The target is a tetratricopeptide repeat protein from Planctomycetota, possibly a single domain of a longer chain. The site in question is a mostly helical surface that mixes hydrophobic and charged side chains, and the binder is a 117-residue nanobody. All structures and binding changes here are computed predictions, and none has been measured.

Target sequence: MSEIETLVAQQKWKRAQALLQRELLSSPTDHWVWFTLSLTYYEQKQYEQALECSKRAVQLQPDCPLALWHYAGALSMTGREEAAVAIWTVLLEMDIKQVAHGDCGEGMDWALRLINDVQYRLGRYFQRRGKTDLACAAFEKYLHNRAHGVESTYDQRPVKAYLAGTRVAR

Starting nanobody: QVQLVESGGGLVQAGDSLRLSCAASGRGVRHYAMGWFRQAPGKERERVASIGAIGDFTDYADSVKGRFTISRDNAKRTLYLQMNTLKPEDTAVYYCAAEDILGDLYWGQGTQVTVSS

Co-folded model of the target and the binder:
């Protein structure tokens, strides 16, 4: 597993994928292998394969935040956005200590970043659907967290621009 | 364990209104997509209306658009179907359905709606 983790950190998706596929031969019920394989497919834009793998991970461990996150991402990228919203709301309602320190947890800073990335994804979903009040609510929570030192994989500048524009328009 | 229990069916006259309720219980059910289906005698079960987990998206069968309204109250874990301007062709057993995050469907036992002319 340390070789696979190294390859993932280096974004060597094809090599990580090959090792993960071999790992499934000996560890077919390891949800970490399944959602990590999903990540390699997702990053290679093979979203239907990512969906199959992440769904399997959720079947194996339905309360794993990483399995849920990868599954929601794959659902979103395969045109199943309402299903992704359901999972994002599950993630937002999880006890943050369970996210941080549970089976797949990587600590509080990591957990807060994951949850803030969910806020961003919900904001973008509502924005694309013209649900301005809901988009603003999600994005305001996202920016509040950023102002208090919570990280995110997403840039806050487009979010600030969007909120400024909605205030001018009304 | 998801359980869905419908209520509010009955015998009404054409043009009347009726409101169906579905009480949902079970872990996580407030995050499920939900819907109403119906089955008339001799016909296959058909979708009537569906609603997303947070109520932000609804969809209706063409035959009920403008007459029926689906809604949900997640605090009470209850799904509703407001049926206005009922027609004899709306006569059916109405079923509550819920779809978990994996796409598996759960069904209630149904409630009879009979619309006489």
């Amino acid at each position: 597993m340390s070789e696979i983790e190294t390859l993932v950190a280096q974004q060597k998706w094809k090599r990580a994928q090959a090792l993960l596929q071999r790992e499934l031969l000996s560890s077919p019920t390891d949800h970490w292998v399944w959602f990590t394989l999903s990540l390699t497919y997702y990053e290679q834009k093979q979203y239907e394969q990512a969906l199959e793998c992440s769904k399997r991970a959720v079947q194996l461990q339905p309360d794993c935040p990483l399995a849920l996150w990868h599954y929601a991402g794959a659902l979103s990228m395969t045109g199943r956005e309402e299903a992704a919203v359901a999972i994002w709301t599950v993630l937002l309602e999880m006890d943050i200590k369970q996210v941080a320190h549970g089976d797949c947890g990587e600590g509080m800073d990591w957990a807060l970043r994951l949850i803030n990335d969910v806020q961003y994804r919900l904001g973008r979903y509502f924005q694309r659907r013209g649900k301005t009040d809901l988009a603003c609510a999600a994005f305001e929570k996202y920016l509040h967290n950023r102002a208090h030192g919570v990280e995110s994989t997403y840039d806050q500048r487009p979010v600030k621009a969007y909120l400024a524009g909605t205030r001018v328009a009304r | 364990q998801v359980q869905l229990v419908e209520s509010g069916g009955g015998l009404v006259q054409a043009g009347d209104s009726l409101r169906l309720s579905c009480a949902a219980s079970g872990r996580g059910v407030r995050h499920y997509a939900m819907g109403w289906f119906r089955q008339a005698p001799g016909k296959e079960r058909e979708r009537v209306a569906s609603i997303g987990a947070i109520g932000d998206f609804t969809d209706y069968a063409d035959s009920v658009k403008g007459r029926f309204t689906i809604s949900r109250d997640n605090a009470k874990r209850t799904l509703y179907l407001q049926m206005n301007t009922l027609k004899p062709e709306d006569t059916a057993v109405y079923y509550c359905a819920a779809e978990d995050i994996l796409g598996d469907l759960y069904w209630g036992q149904g409630t009879q709606v009979t619309v006489s002319s």

Residues are numbered sequentially along each chain, without an antibody numbering scheme. At the start, the nanobody's CDR1 loop lies against target Thr89, Val90 and Glu93. CDR2 covers target Glu82, Val85, Ala86, Tyr125 and Phe126, while CDR3 reaches target Lys55, Val58, Gln59, Tyr71 and Ile87. Mutations are always in the binder, and each design is built on the current lead, the best so far.

What does His31→Arg do in CDR1?

Result: Computed binding goes down sharply, and the starting design remains the lead. Binder His31 hydrogen-bonds to target Thr89 and Glu93 and packs against both, as well as Val90. With arginine, no reliable pose emerges. A positive charge near a glutamate looks attractive, but a long, flexible chain probably cannot reproduce the compact ring's fit.

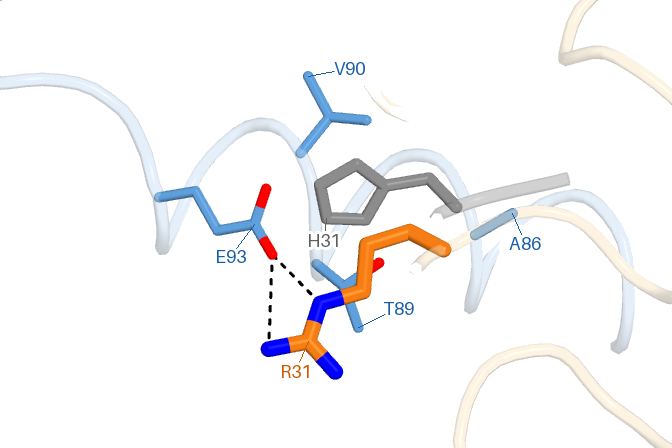
His31→Arg near target Ala86, Thr89, Val90 and Glu93, with the old side chain gray, the new one orange and target residues blue. Throughout, dashed lines are the polar contacts of just the one model drawn; some don't hold up in repeat predictions, and the text doesn't count them.

How does Leu102→Phe fare in CDR3?

Result: The modelled interface deteriorates, so the mutation is dropped. Binder Leu102 rests against target Lys55, Val58, Gln59 and Tyr71, and its backbone hydrogen-bonds to Lys55. The variant cannot be placed with confidence. Phenylalanine is also hydrophobic, but its flat, rigid ring may be the wrong shape for this patch.

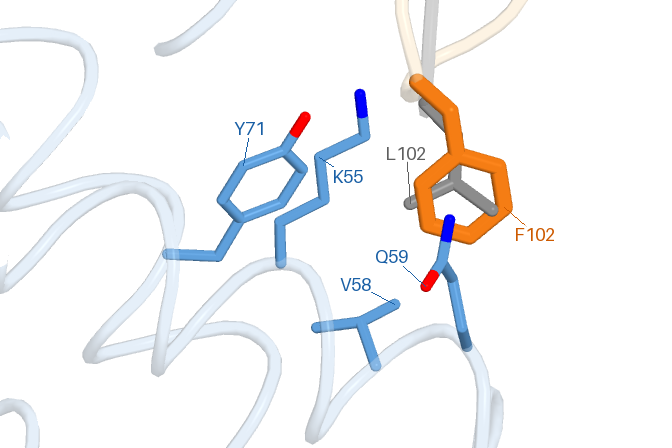
Leu102→Phe beside target Lys55, Val58, Gln59 and Tyr71.

What happens with Ile101→Thr/Leu102→Val?

Result: This design is predicted to bind far more weakly and is set aside. In the lead, binder Ile101 packs on target Ile87 and makes a backbone hydrogen bond to target Tyr71. The variant has no dependable pose. Shrinking neighboring hydrophobic side chains plausibly loosens CDR3's hold, though the blame cannot be divided between them.

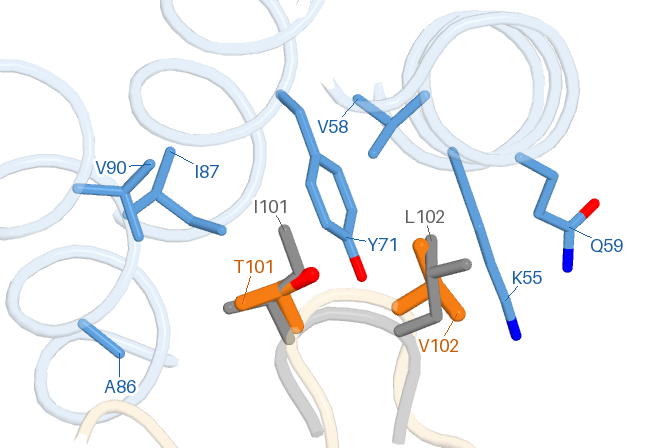
Ile101→Thr/Leu102→Val with target Lys55, Val58, Gln59, Tyr71, Ala86, Ile87 and Val90.

In CDR2, what is the effect of Ala53→Val/Ile54→Leu?

Result: The modelled interface improves, and this becomes the current lead. Binder Val53 sits on target Ala86, as the alanine did. Leu54 keeps the isoleucine's contacts with target Val85 and Phe126 and also reaches Thr89, although binder Asp56 loses its packing on Phe126. The pair may fill this largely nonpolar surface more snugly, but neither mutation can be credited alone.

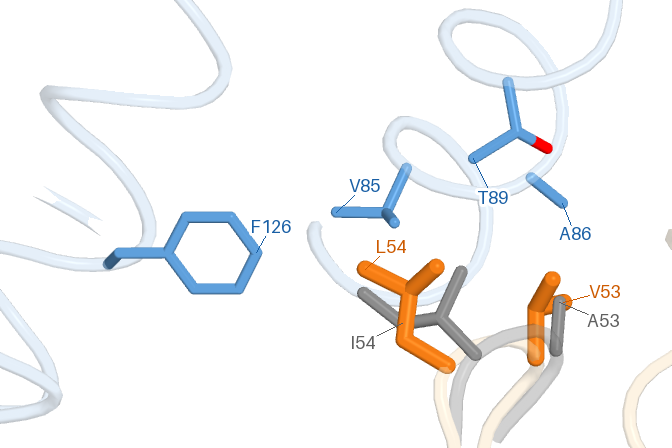
Ala53→Val/Ile54→Leu against target Val85, Ala86, Thr89 and Phe126.

Does Arg30→His in CDR1 help or hurt?

Result: Computed binding goes up, and His30 is carried forward. Binder Arg30 formed a salt bridge with target Glu93, whereas histidine hydrogen-bonds to that glutamate and packs against it. A close-fitting polar ring seems to be worth more here than a charge on a flexible chain.

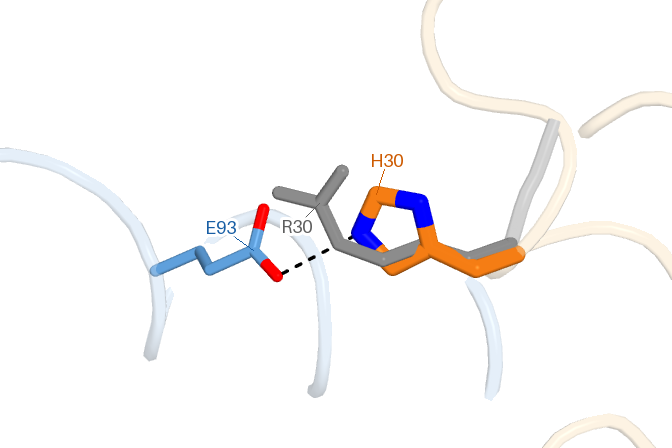
Arg30→His next to target Glu93.

What comes of Phe57→Arg/Leu102→Ala, spanning CDR2 and CDR3?

Result: The modelled interface deteriorates badly, leaving the lead unchanged. In the lead, binder Phe57 packs on target Glu82 and Arg129, but no trustworthy pose is found for the variant. Alanine removes most of the side chain that Leu102 packs with, and arginine might be repelled by target Arg129. Either or both could be responsible.

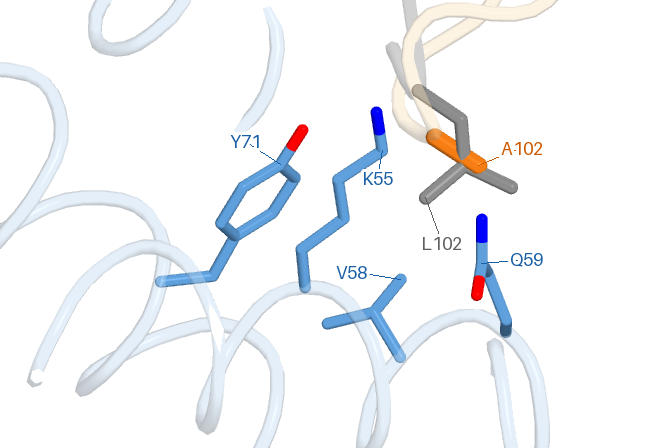
The Leu102→Ala mutation of this pair, with target Lys55, Val58, Gln59 and Tyr71.

How does the interface respond to Asp56→Arg in CDR2?

Result: Much weaker binding is predicted, and Asp56 stays. In the current lead, this aspartate hydrogen-bonds to target Tyr125, is again packed on Phe126, and makes a backbone hydrogen bond to Lys131. The variant's position on the target is uncertain. With target Arg129 and Lys131 nearby, replacing a small acid with a large base probably brings repulsion and crowding.

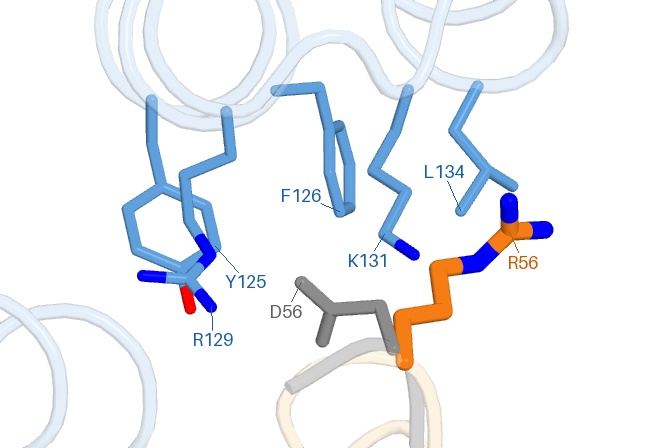
Asp56→Arg, laid onto the earlier design's pose, near target Tyr125, Phe126, Arg129, Lys131 and Leu134.

What does Phe57→Thr do?

Result: Computed binding holds about level, so the lead keeps Phe57. The ring's packing on target Glu82 and Arg129 gives way to glancing contact with those residues and Tyr125. That packing apparently contributes little in this lead.

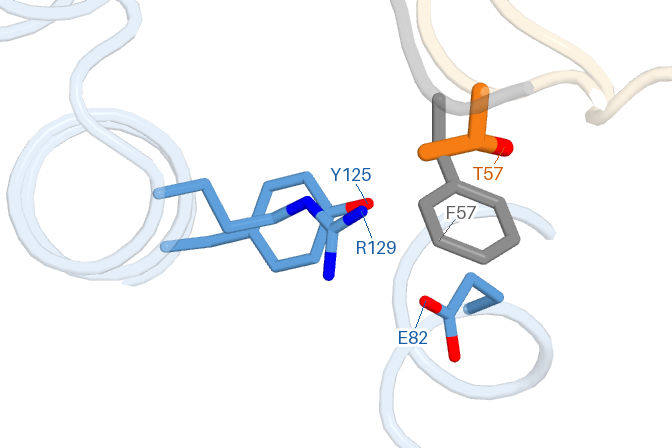
Phe57→Thr near target Glu82, Tyr125 and Arg129.

And Leu102→Thr?

Result: Computed binding goes down, and Leu102 is retained. Binder Thr102 preserves the backbone hydrogen bond to target Lys55 and still touches Gln59, but it no longer packs on Lys55, Val58 or Tyr71. Together with the phenylalanine design, this suggests that the patch needs leucine's particular reach and shape.

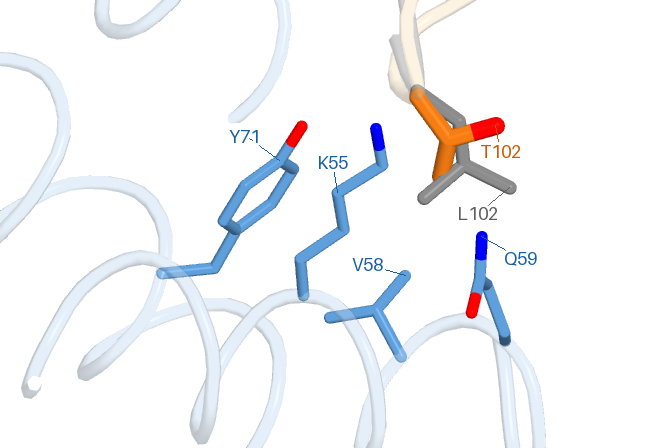
Leu102→Thr with target Lys55, Val58, Gln59 and Tyr71.

What follows from His31→Val/Phe57→Trp?

Result: The design is predicted to bind more weakly and is not kept. Binder Val31 makes no lasting contact with the target, while Trp57 packs on target Glu82 but not Arg129. CDR1 appears to shift: binder His30 leaves target Glu93 for Val90, and binder Tyr32 meets target Glu82 and Ala83. Losing the histidines' hydrogen bonds is a plausible cause, though tryptophan's share is unknown.

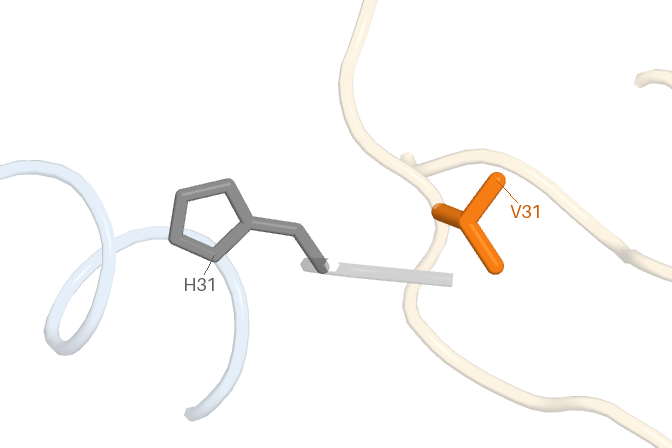
His31→Val, with the old binder laid onto the new pose and no target residue near enough to draw.

How does Val53→Ile compare with the current lead?

Result: The modelled interface deteriorates, so Val53 remains. Binder Ile53 keeps the contacts that valine now makes with target Val85 and Ala86 and adds Thr89, but binder Leu54 loses its own packing on Thr89. The extra carbon seems to displace a neighbor, showing that a gain at one position can cost another.

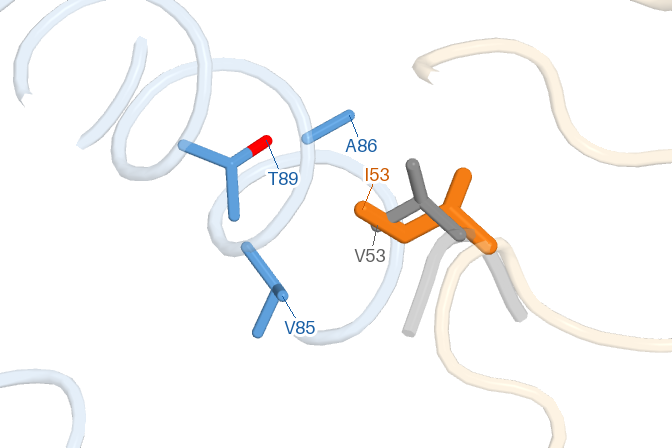
Val53→Ile against target Val85, Ala86 and Thr89.

What is the outcome of His31→Thr?

Result: Weaker binding is predicted, and the lead is unchanged. Binder Thr31 packs only on target Val90, without the hydrogen bonds to Thr89 and Glu93. Binder Val53 also slips off target Val85, and Leu54 off Thr89. Threonine is polar but probably too short to stand in for the histidine ring.

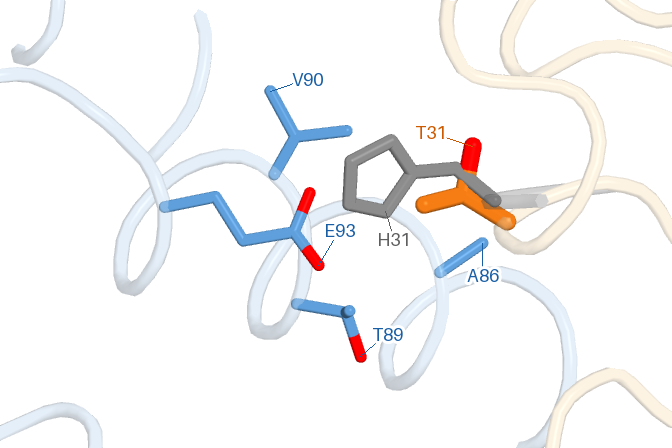
His31→Thr near target Ala86, Thr89, Val90 and Glu93.

What about Val53→Leu?

Result: Computed binding goes down, and valine is kept. Binder Leu53 touches target Ala86 but not Val85. Elsewhere in the binder, His30 stops packing on target Glu93, His31 loses its hydrogen bond to Thr89, and Leu54 again leaves Thr89. As with isoleucine, added bulk here appears to unseat the surrounding residues.

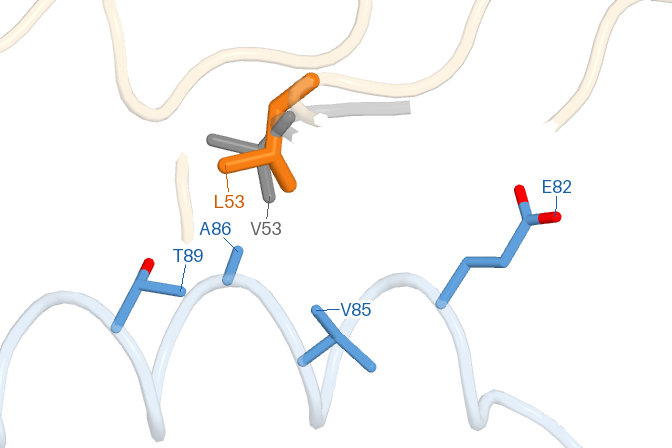
Val53→Leu with target Glu82, Val85, Ala86 and Thr89.

Back in CDR1, what does Ala33→Ile do?

Result: This design is predicted to bind more tightly and becomes the current lead. Binder Ala33 had no persistent contact with the target, while isoleucine reaches Glu82. Binder Asp56 gains packing on target Tyr125, and Val53 gives up Val85. The larger side chain probably fills an empty space, since even a glutamate offers nonpolar carbons to pack against.

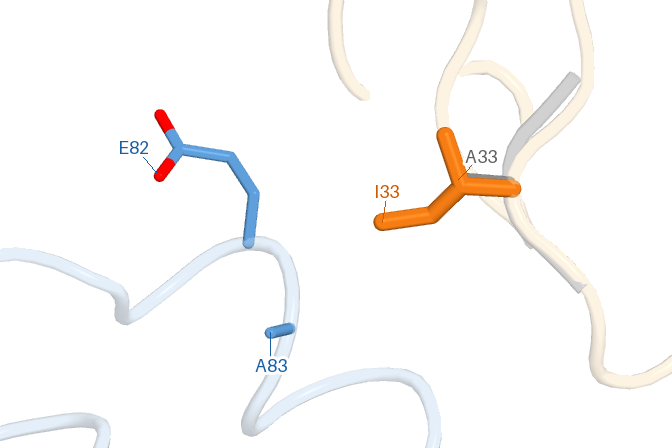
Ala33→Ile beside target Glu82 and Ala83.

How does Ile33→Leu/Phe57→Tyr turn out?

Result: The modelled interface improves, and both mutations are kept. Binder Leu33 adds target Ala83 to the Glu82 contact. Tyr57 packs on target Glu82 and Arg129, where the previous lead's phenylalanine met only Glu82. Binder Asp56 trades packing on target Tyr125 for a salt bridge with Arg129. Leucine's shape and tyrosine's polar tip may both suit these surroundings, but their effects are not separated.

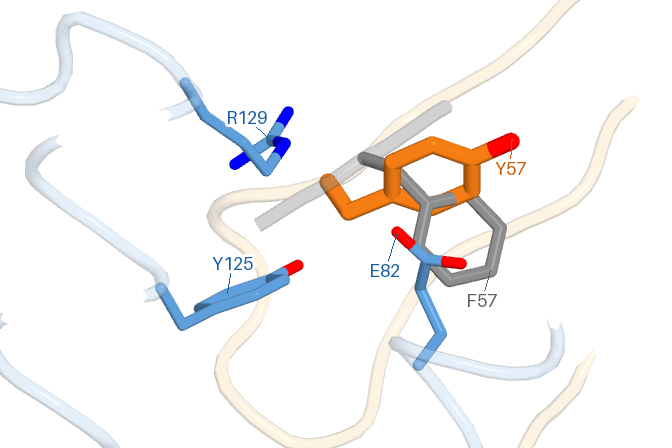
The Phe57→Tyr mutation of this pair, near target Glu82, Tyr125 and Arg129.

This last lead is the best design overall. It carries Arg30→His/Ala33→Leu/Ala53→Val/Ile54→Leu/Phe57→Tyr, has a confidently modelled interface, and is predicted to bind far more tightly than the starting nanobody.

Final sequence: QVQLVESGGGLVQAGDSLRLSCAASGRGVHHYLMGWFRQAPGKERERVASIGVLGDYTDYADSVKGRFTISRDNAKRTLYLQMNTLKPEDTAVYYCAAEDILGDLYWGQGTQVTVSS

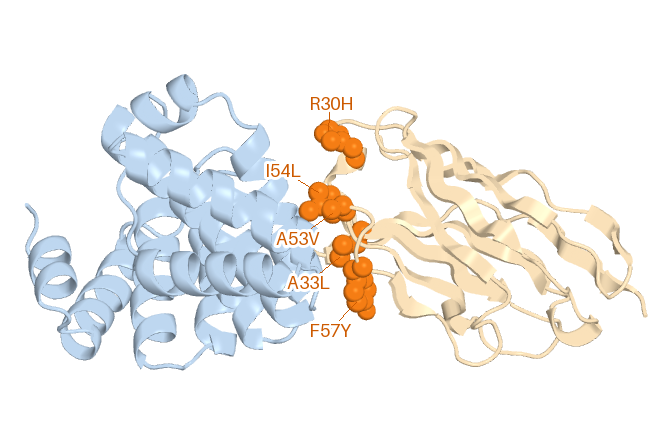
The final complex, with the target pale blue, the binder pale orange and side chains that differ from the start as orange spheres.

In CDR1, the predictions favor histidines at binder positions 30 and 31, hydrogen-bonding around target Thr89 and Glu93, and a medium-sized aliphatic residue at 33 against target Glu82 and Ala83. In CDR2, they favor Val53 with Leu54 over target Val85, Ala86, Thr89 and Phe126, and the acidic Asp56 near target Arg129. Position 57 appears more tolerant, with tyrosine in the best design. In CDR3, Ile101 and Leu102 supply hydrophobic packing and backbone hydrogen bonds to target Tyr71 and Lys55, respectively. Binder Glu99, never varied, forms a salt bridge with target Arg80 in the final model.

The predictions argue against arginine at binder positions 31 and 56, short side chains at 31, anything bulkier than valine at 53, and either a smaller residue or an aromatic ring in place of Leu102.